The target is the bacterial SiaC family regulatory phosphoprotein domain-containing protein.

Target sequence: MDPLIIEPTDESPEVILDKENGRFEFGGKSLPEDVKEFYSPVLIWLENYVKDPNDETHVKFKFDYFNSASAKQILDILTFFERIKEDGGTVKIDWYYMEDDEDMEEAGDSYGALVELPINLIAY

Starting minibinder sequence: KSKEEKLLERMLAYLEKGVFSATRLKIFIDALKDGDPKLMKEARKLYKEFVKLKSQGNPDADKVRIKLINVLKKIVRQELKKVRQ

The two are predicted to dock like this:
């Protein structure tokens, strides 16, 4: 399965989805002009990955910011990882937030309320 | 049960507990973006009003938060009916 690697811009996040190296990482700023266009390849990649996932899937989210349109896409990403856990796989989710960014901490907590995944909130 | 039904049930359970930060309200509103357009428009209006009043330290913010939670419950109950049919 080929990796999906998207370099960050000022308005779109870095995405690293690499099954062979066990890297599942999202970070930076998410306010793309066309949120569906940006996230469509991410969701397609994850749809294929969940058919034959690694024994352990360790995911890291380190957003500086994301807008309302991105918020639903992030939830959809998390539901793919929730499916892996429901099917008996091991999933770990790390959600990073800057120590003084209470809004980002609460966003991670709120996603944890919506999906049945243990989301580890990590200050930096 | 479908994952959509499970998600809606979890949302309703949290909304019934009644106390939400602005951030959690925003996340829940965005999760329901495909709900009834009229109710979603009302929810987004109430959210903007809540944030404005809260930033002003106005105690009426709590009243608006309650109204918003009630609108979100209504949307979730409507979506649950659709999924369970």
């Amino acid at each position: 399965m080929d990796p999906l690697i998207i370099e960050p811009t000022d308005e779109s996040p870095e995405v690293i989805l690499d099954k062979e190296n066990g890297r599942f990482e999202f970070g930076g700023k998410s306010l793309p002009e066309d949120v569906k266009e940006f996230y469509s390849p991410v969701l397609i990649w994850l749809e294929n990955y969940v058919k034959d996932p690694n024994d352990e899937t360790h995911v890291k989210f380190k957003f500086d910011y994301f807008n309302s349109a991105s918020a639903k896409q992030i939830l959809d990403i998390l539901t793919f990882f929730e499916r892996i856990k429901e099917d008996g796989g091991t999933v770990k989710i790390d959600w990073y937030y800057m120590e003084d960014d209470e809004d980002m901490e609460e966003a991670g907590d709120s996603y944890g309320a919506l999906v049945e995944l243990p989301i580890n909130l990590i200050a930096y | 049960k479908s994952k959509e039904e499970k998600l809606l049930e979890r949302m309703l359970a949290y909304l019934e507990k009644g106390v939400f930060s602005a951030t959690r309200l925003k996340i829940f509103i965005d999760a329901l973006k495909d709900g009834d357009p009229k109710l979603m428009k009302e929810a987004r209006k109430l959210y903007k009003e809540f944030v404005k009043l809260k930033s002003q330290g106005n105690p009426d913010a709590d009243k608006v938060r309650i109204k918003l939670i009630n609108v979100l419950k209504k949307i979730v109950r409507q979506e649950l009916k659709k999924v369970r049919q």

All structures and effects on binding described here come from a structure prediction model, not from laboratory measurements.

In the R10K and K26E variant, the binder's predicted hold on the target is far weaker. Binder Arg10 originally forms salt bridges with target Glu82 and Glu116 and hydrogen-bonds to the backbone of target Leu114, while binder Lys26 hydrogen-bonds to target Ser68. The variant has no reliable bound arrangement. Lysine keeps arginine's charge without its broad hydrogen-bonding head, and glutamate reverses a charge, so either mutation could be responsible.

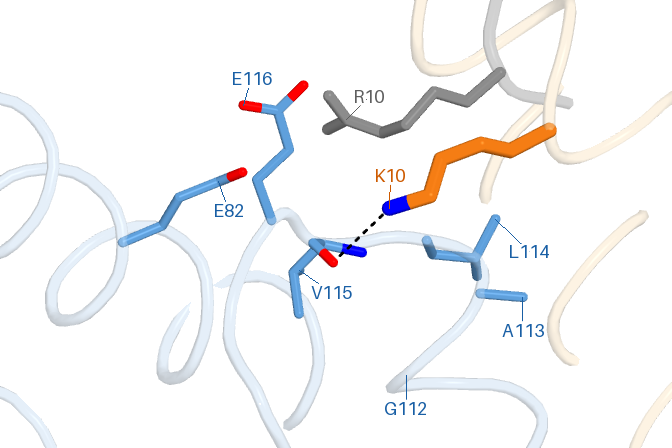
R10K is shown near target Glu82, Leu114 and Glu116, with the old side chain gray, the new one orange and target residues blue. Each close-up shows one of several predicted models, with close polar atoms joined by dashes; the text goes by what most predictions agree on, which may be fewer bonds.

Against the target, the L7Y and F28A form is predicted to perform far worse than the running best, still the starting design. Binder Leu7, on the first helix, and Phe28, on the second, both rest against target Leu114. With one enlarged and the other cut to a methyl group, the binder cannot be placed with confidence. Disrupted hydrophobic packing is plausible, but this pairing cannot separate the mutations.

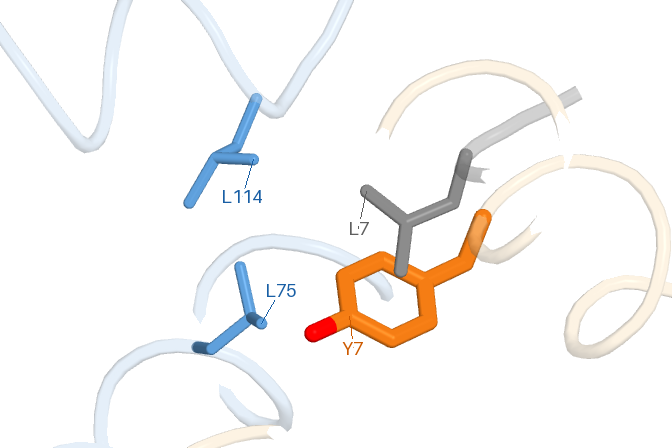
L7Y is shown beside target Leu75 and Leu114.

If the binder is given K3A and A31I, it is expected to bind the target far better. Binder Ala31 only grazes target Lys72 and Leu75, whereas the larger isoleucine settles against Leu75. Removing binder Lys3 sacrifices a hydrogen bond to target Thr79 but takes a positive charge away from target Arg83. Binder Arg24 also gains a salt bridge to target Glu106. Better packing and reduced repulsion may both contribute, and both mutations are carried forward.

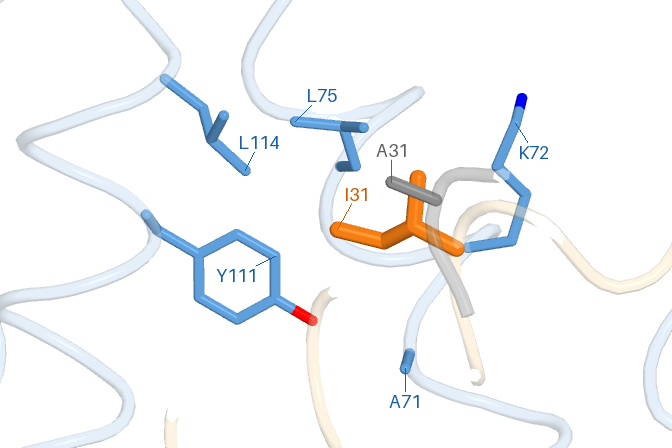
A31I is shown with target Ala71, Lys72, Leu75, Tyr111 and Leu114.

Versus the running best, I27R is predicted to bind far worse. Binder Ile27, on the second helix, lies against target Phe66 and Ser110, and with arginine there no dependable complex emerges. A long, charged side chain probably fits poorly in a space that suits a compact hydrocarbon.

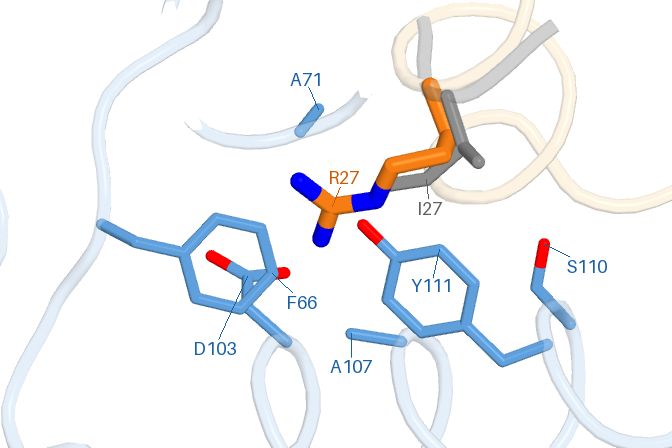
I27R is shown among target Phe66, Ala107, Ser110 and Tyr111.

In the T23E and K26Q variant, the binder's modelled hold is far weaker. On the binder's second helix, Thr23 hydrogen-bonds to target Asp103 and touches Glu106, and binder Lys26 hydrogen-bonds to target Ser68. The variant's placement is too uncertain to show new contacts. Glutamate would plausibly be repelled by those acidic neighbours, although losing Lys26 may matter too.

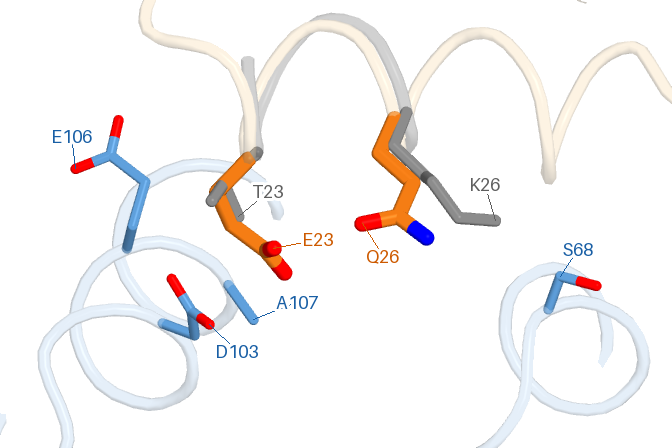
T23E and K26Q are shown with target Ser68, Asp103, Glu106 and Ala107.

Against the target, the K6G form is predicted to perform about on a par with the running best. Binder Lys6, on the first helix, forms a salt bridge with target Glu86 that glycine cannot make, while binder Ile27 picks up contact with target Ala107. This salt bridge appears dispensable, as ion pairs exposed to water often are. The mutation is not kept.

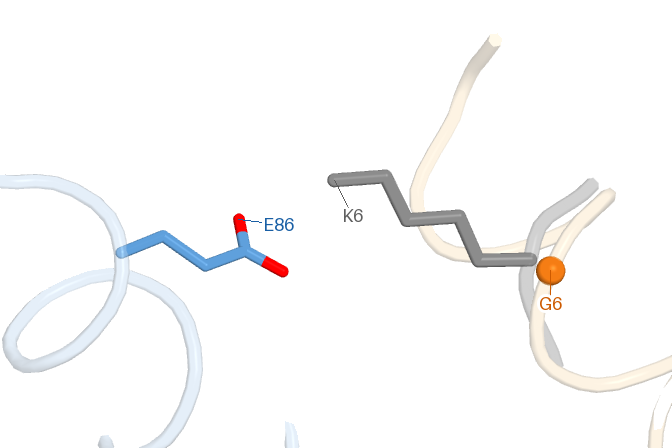
K6G is shown next to target Glu86.

Given R24M, the binder is expected to bind the target worse. Binder Arg24, on the second helix, forms salt bridges with target Glu106 and Asp109, and both touches and hydrogen-bonds to target Ser110. Methionine keeps only the packing against Ser110, which suggests that arginine's charged tip contributes something a long nonpolar chain cannot.

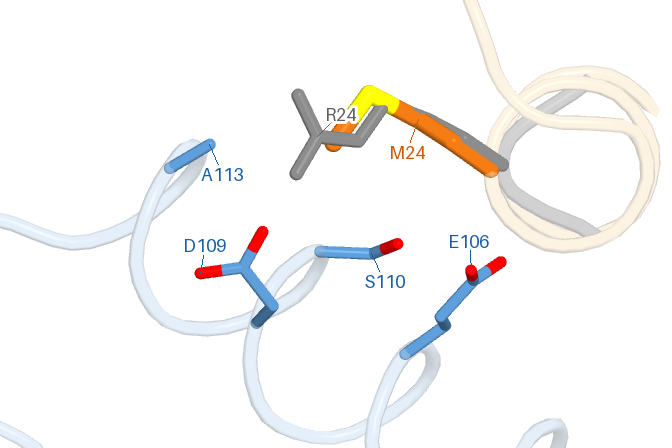
R24M is shown with target Glu106, Asp109, Ser110 and Ala113.

Versus the running best, F20K is predicted to bind better. Position 20 lies in a binder loop, where neither side chain makes lasting contact with the target. Elsewhere, binder Thr23 gains packing against target Asp103, and binder Asp30 against target Ala71. Extra positive charge might suit the acidic target surface facing this region, but no direct contact explains the gain. F20K joins the running best.

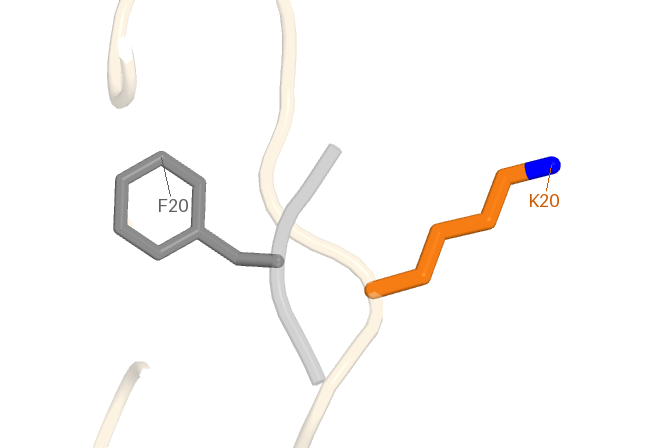
F20K is shown with no target residue close enough to draw.

In the I29V variant, the binder's computed hold is weaker. Neither residue at this second-helix position steadily touches the target. Yet binder Arg24 loses its salt bridge to target Glu106 and its contacts with Ser110, while gaining packing against Asp109. Binder Ile31 also comes against target Ala71 and Lys72. The smaller side chain may alter how the helix sits, disturbing the interface indirectly.

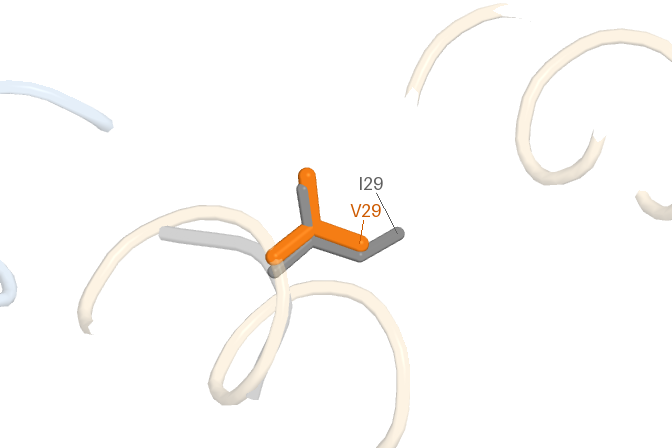
I29V is shown without target residues, as none lies close enough.

Against the target, the R24W form is expected to perform far worse than the running best. Tryptophan cannot reproduce the salt bridges from binder Arg24 to target Glu106 and Asp109, and no trustworthy binding arrangement is found. The penalty exceeds that of methionine, perhaps because a rigid, bulky ring adds a problem of fit to the loss of charge.

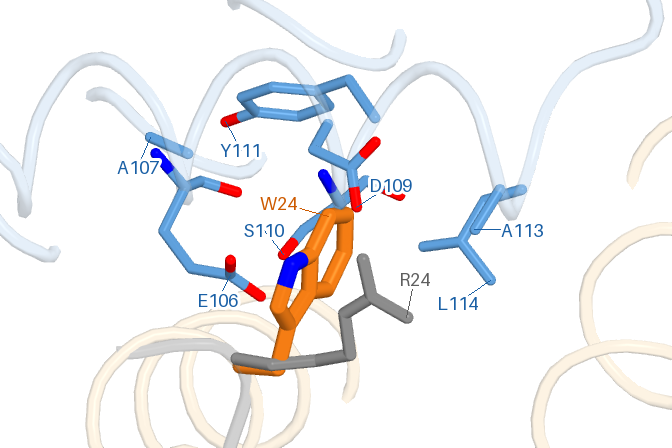
R24W is laid onto the earlier design's pose, near target Glu106, Asp109 and Ser110.

If the binder is given Y14N and I31Y, it is predicted to bind worse. Binder Tyr14, on the first helix, rests on target Ala113, which asparagine scarcely reaches. Binder Tyr31 keeps isoleucine's contact with target Leu75 and adds Lys72, but binder Ile27 loses its packing against target Phe66 and Ser110. Either the shrinking of position 14 or crowding at position 31 could explain the decline.

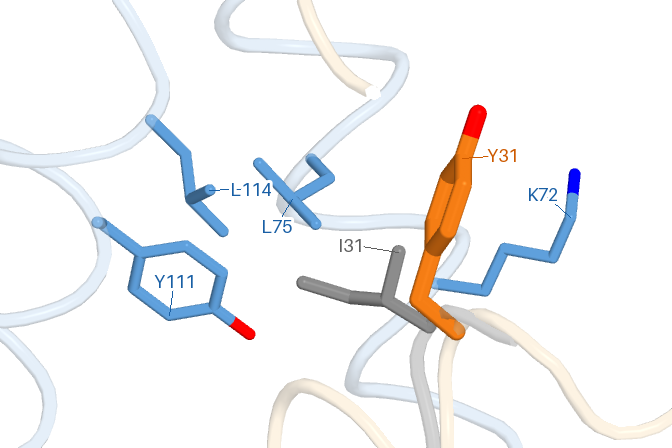
I31Y is shown with target Lys72, Leu75, Tyr111 and Leu114.

Versus the running best, I31A with K33R is predicted to bind worse. Returning binder position 31 to alanine leaves only glancing contact with target Leu75. In the binder loop that follows, Arg33 keeps lysine's contact with target Lys72 and adds Ala69. The result fits a preference for isoleucine at position 31, although the accompanying mutation prevents a firm assignment.

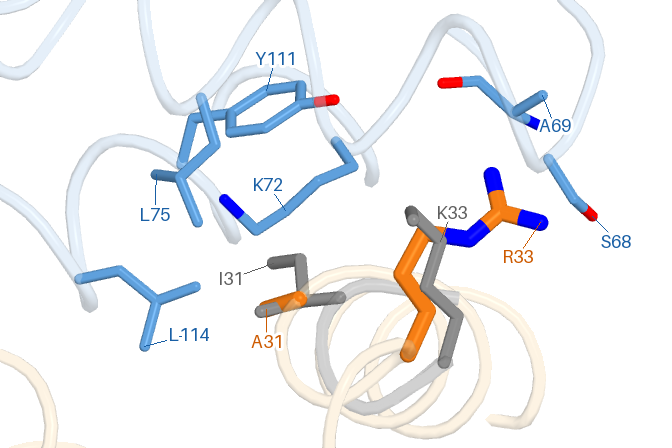
K33R and I31A are shown near target Ala69, Lys72 and Leu75.

In the L7F and R24A variant, the binder's predicted hold is far weaker. Binder Leu7 touches target Leu75 and Leu114, whereas phenylalanine retains only Leu114. Binder Ala24 merely brushes target Glu106 and Ser110, without arginine's polar bonds. The links from binder Lys6 to target Glu86 and from binder Lys26 to target Ser68 also disappear. Earlier variants at position 24 make R24A a likely contributor, but L7F may add to the loss.

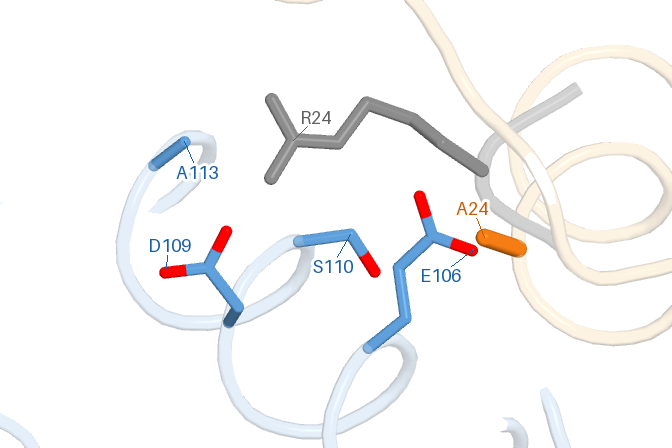
R24A is shown with target Glu106, Asp109, Ser110 and Ala113.

Against the target, the R10I form is computed to perform far worse than the running best. Isoleucine offers neither the charge that pairs binder Arg10 with target Glu82 and Glu116 nor a side-chain donor for the backbone of target Leu114, and the complex becomes uncertain. Because this mutation comes alone, it supports reading Arg10 as an anchor for the first helix.

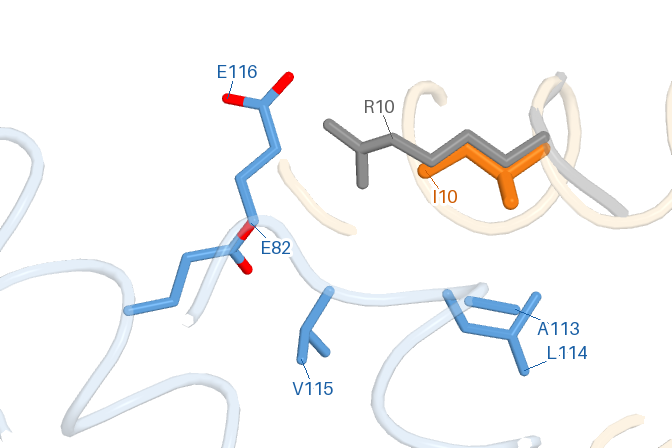
R10I is laid onto the earlier design's pose, near target Glu82, Leu114 and Glu116.

Given I27V, the binder is expected to bind the target far worse. Binder Ile27 reaches target Phe66, Ala107 and Ser110, while valine, one carbon smaller, keeps Ala107 and Ser110 but misses Phe66. That modest change may not fully explain so large a loss. Together with I27R, it suggests that this site is selective about size as well as chemistry.

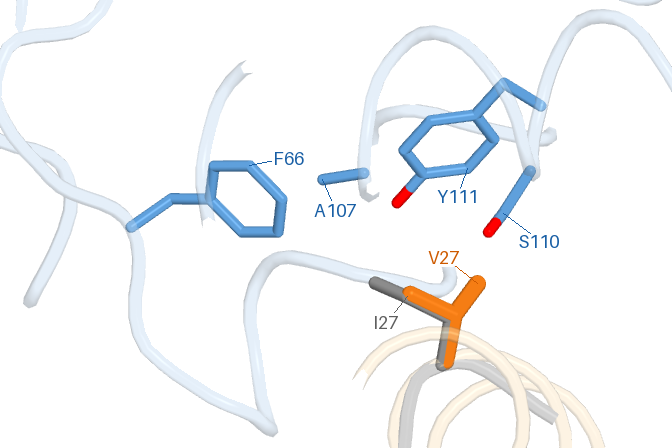
I27V is shown among target Phe66, Ala107, Ser110 and Tyr111.

Versus the running best, L7Y is predicted to bind better. Binder Tyr7 preserves leucine's contacts with target Leu75 and Leu114 and extends to Thr79. Binder Ala3 now touches that threonine too, although binder Arg10 loses its packing against target Glu116. A ring with a polar tip may suit this boundary between hydrophobic and polar surface. L7Y is kept, and it points to F28A as the likelier cause of the earlier paired loss, though the surrounding sequence has since changed.

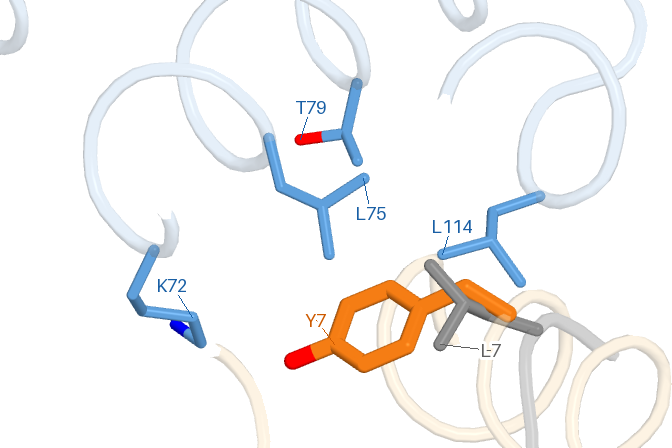
L7Y is shown with target Lys72, Leu75, Thr79 and Leu114.

In the Y14F variant, the binder's predicted hold is essentially unchanged. Phenylalanine at binder position 14 rests on target Ala113 just as tyrosine does, suggesting that the ring makes the contact and the hydroxyl adds little. Tyr14 stays.

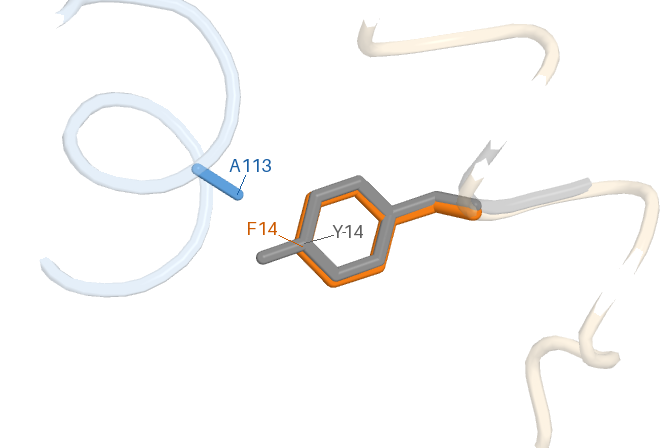
Y14F is shown beside target Ala113.

The best design overall carries K3A, L7Y, F20K and A31I. Its interface is modelled with confidence, and it is predicted to bind far better than the starting design.

Final sequence: KSAEEKYLERMLAYLEKGVKSATRLKIFIDILKDGDPKLMKEARKLYKEFVKLKSQGNPDADKVRIKLINVLKKIVRQELKKVRQ

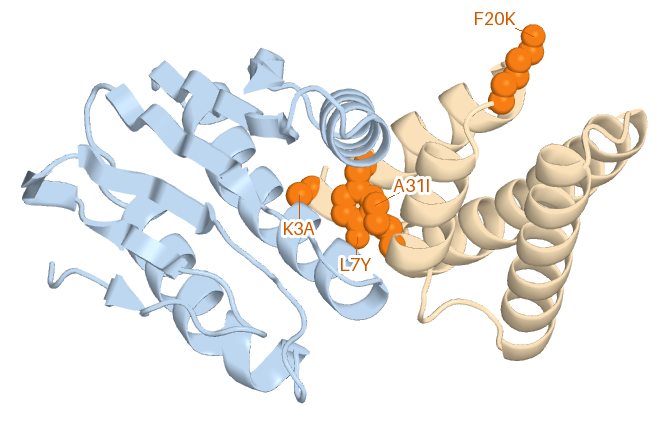
The whole final complex is shown with the target pale blue, the binder pale orange and the side chains that differ from the start as orange spheres.

The predictions favor a binder that combines hydrophobic packing with arginines directed at the target's acidic patches. Binder Arg10 pairs with target Glu82 and Glu116, and binder Arg24 with target Glu106 and Asp109. Binder Tyr7, Met11 and Phe28 gather around target Leu114, with the tyrosine also reaching Leu75 and Thr79. Isoleucine is favored at binder position 27, against target Ser110, and probably at position 31, against target Leu75. Either tyrosine or phenylalanine serves at binder position 14. Binder Thr23 and Lys26 supply hydrogen bonds to target Asp103 and Ser68 that seem worth preserving, although neither is tested alone.

The predictions argue against replacing either arginine, shortening or charging binder Ile27, and probably against removing the ring of binder Phe28 or placing like charges near target Asp103, Glu106 or Arg83. Positions without steady target contact matter as well: the binder is predicted to do better with lysine than phenylalanine at position 20, and with isoleucine than valine at position 29.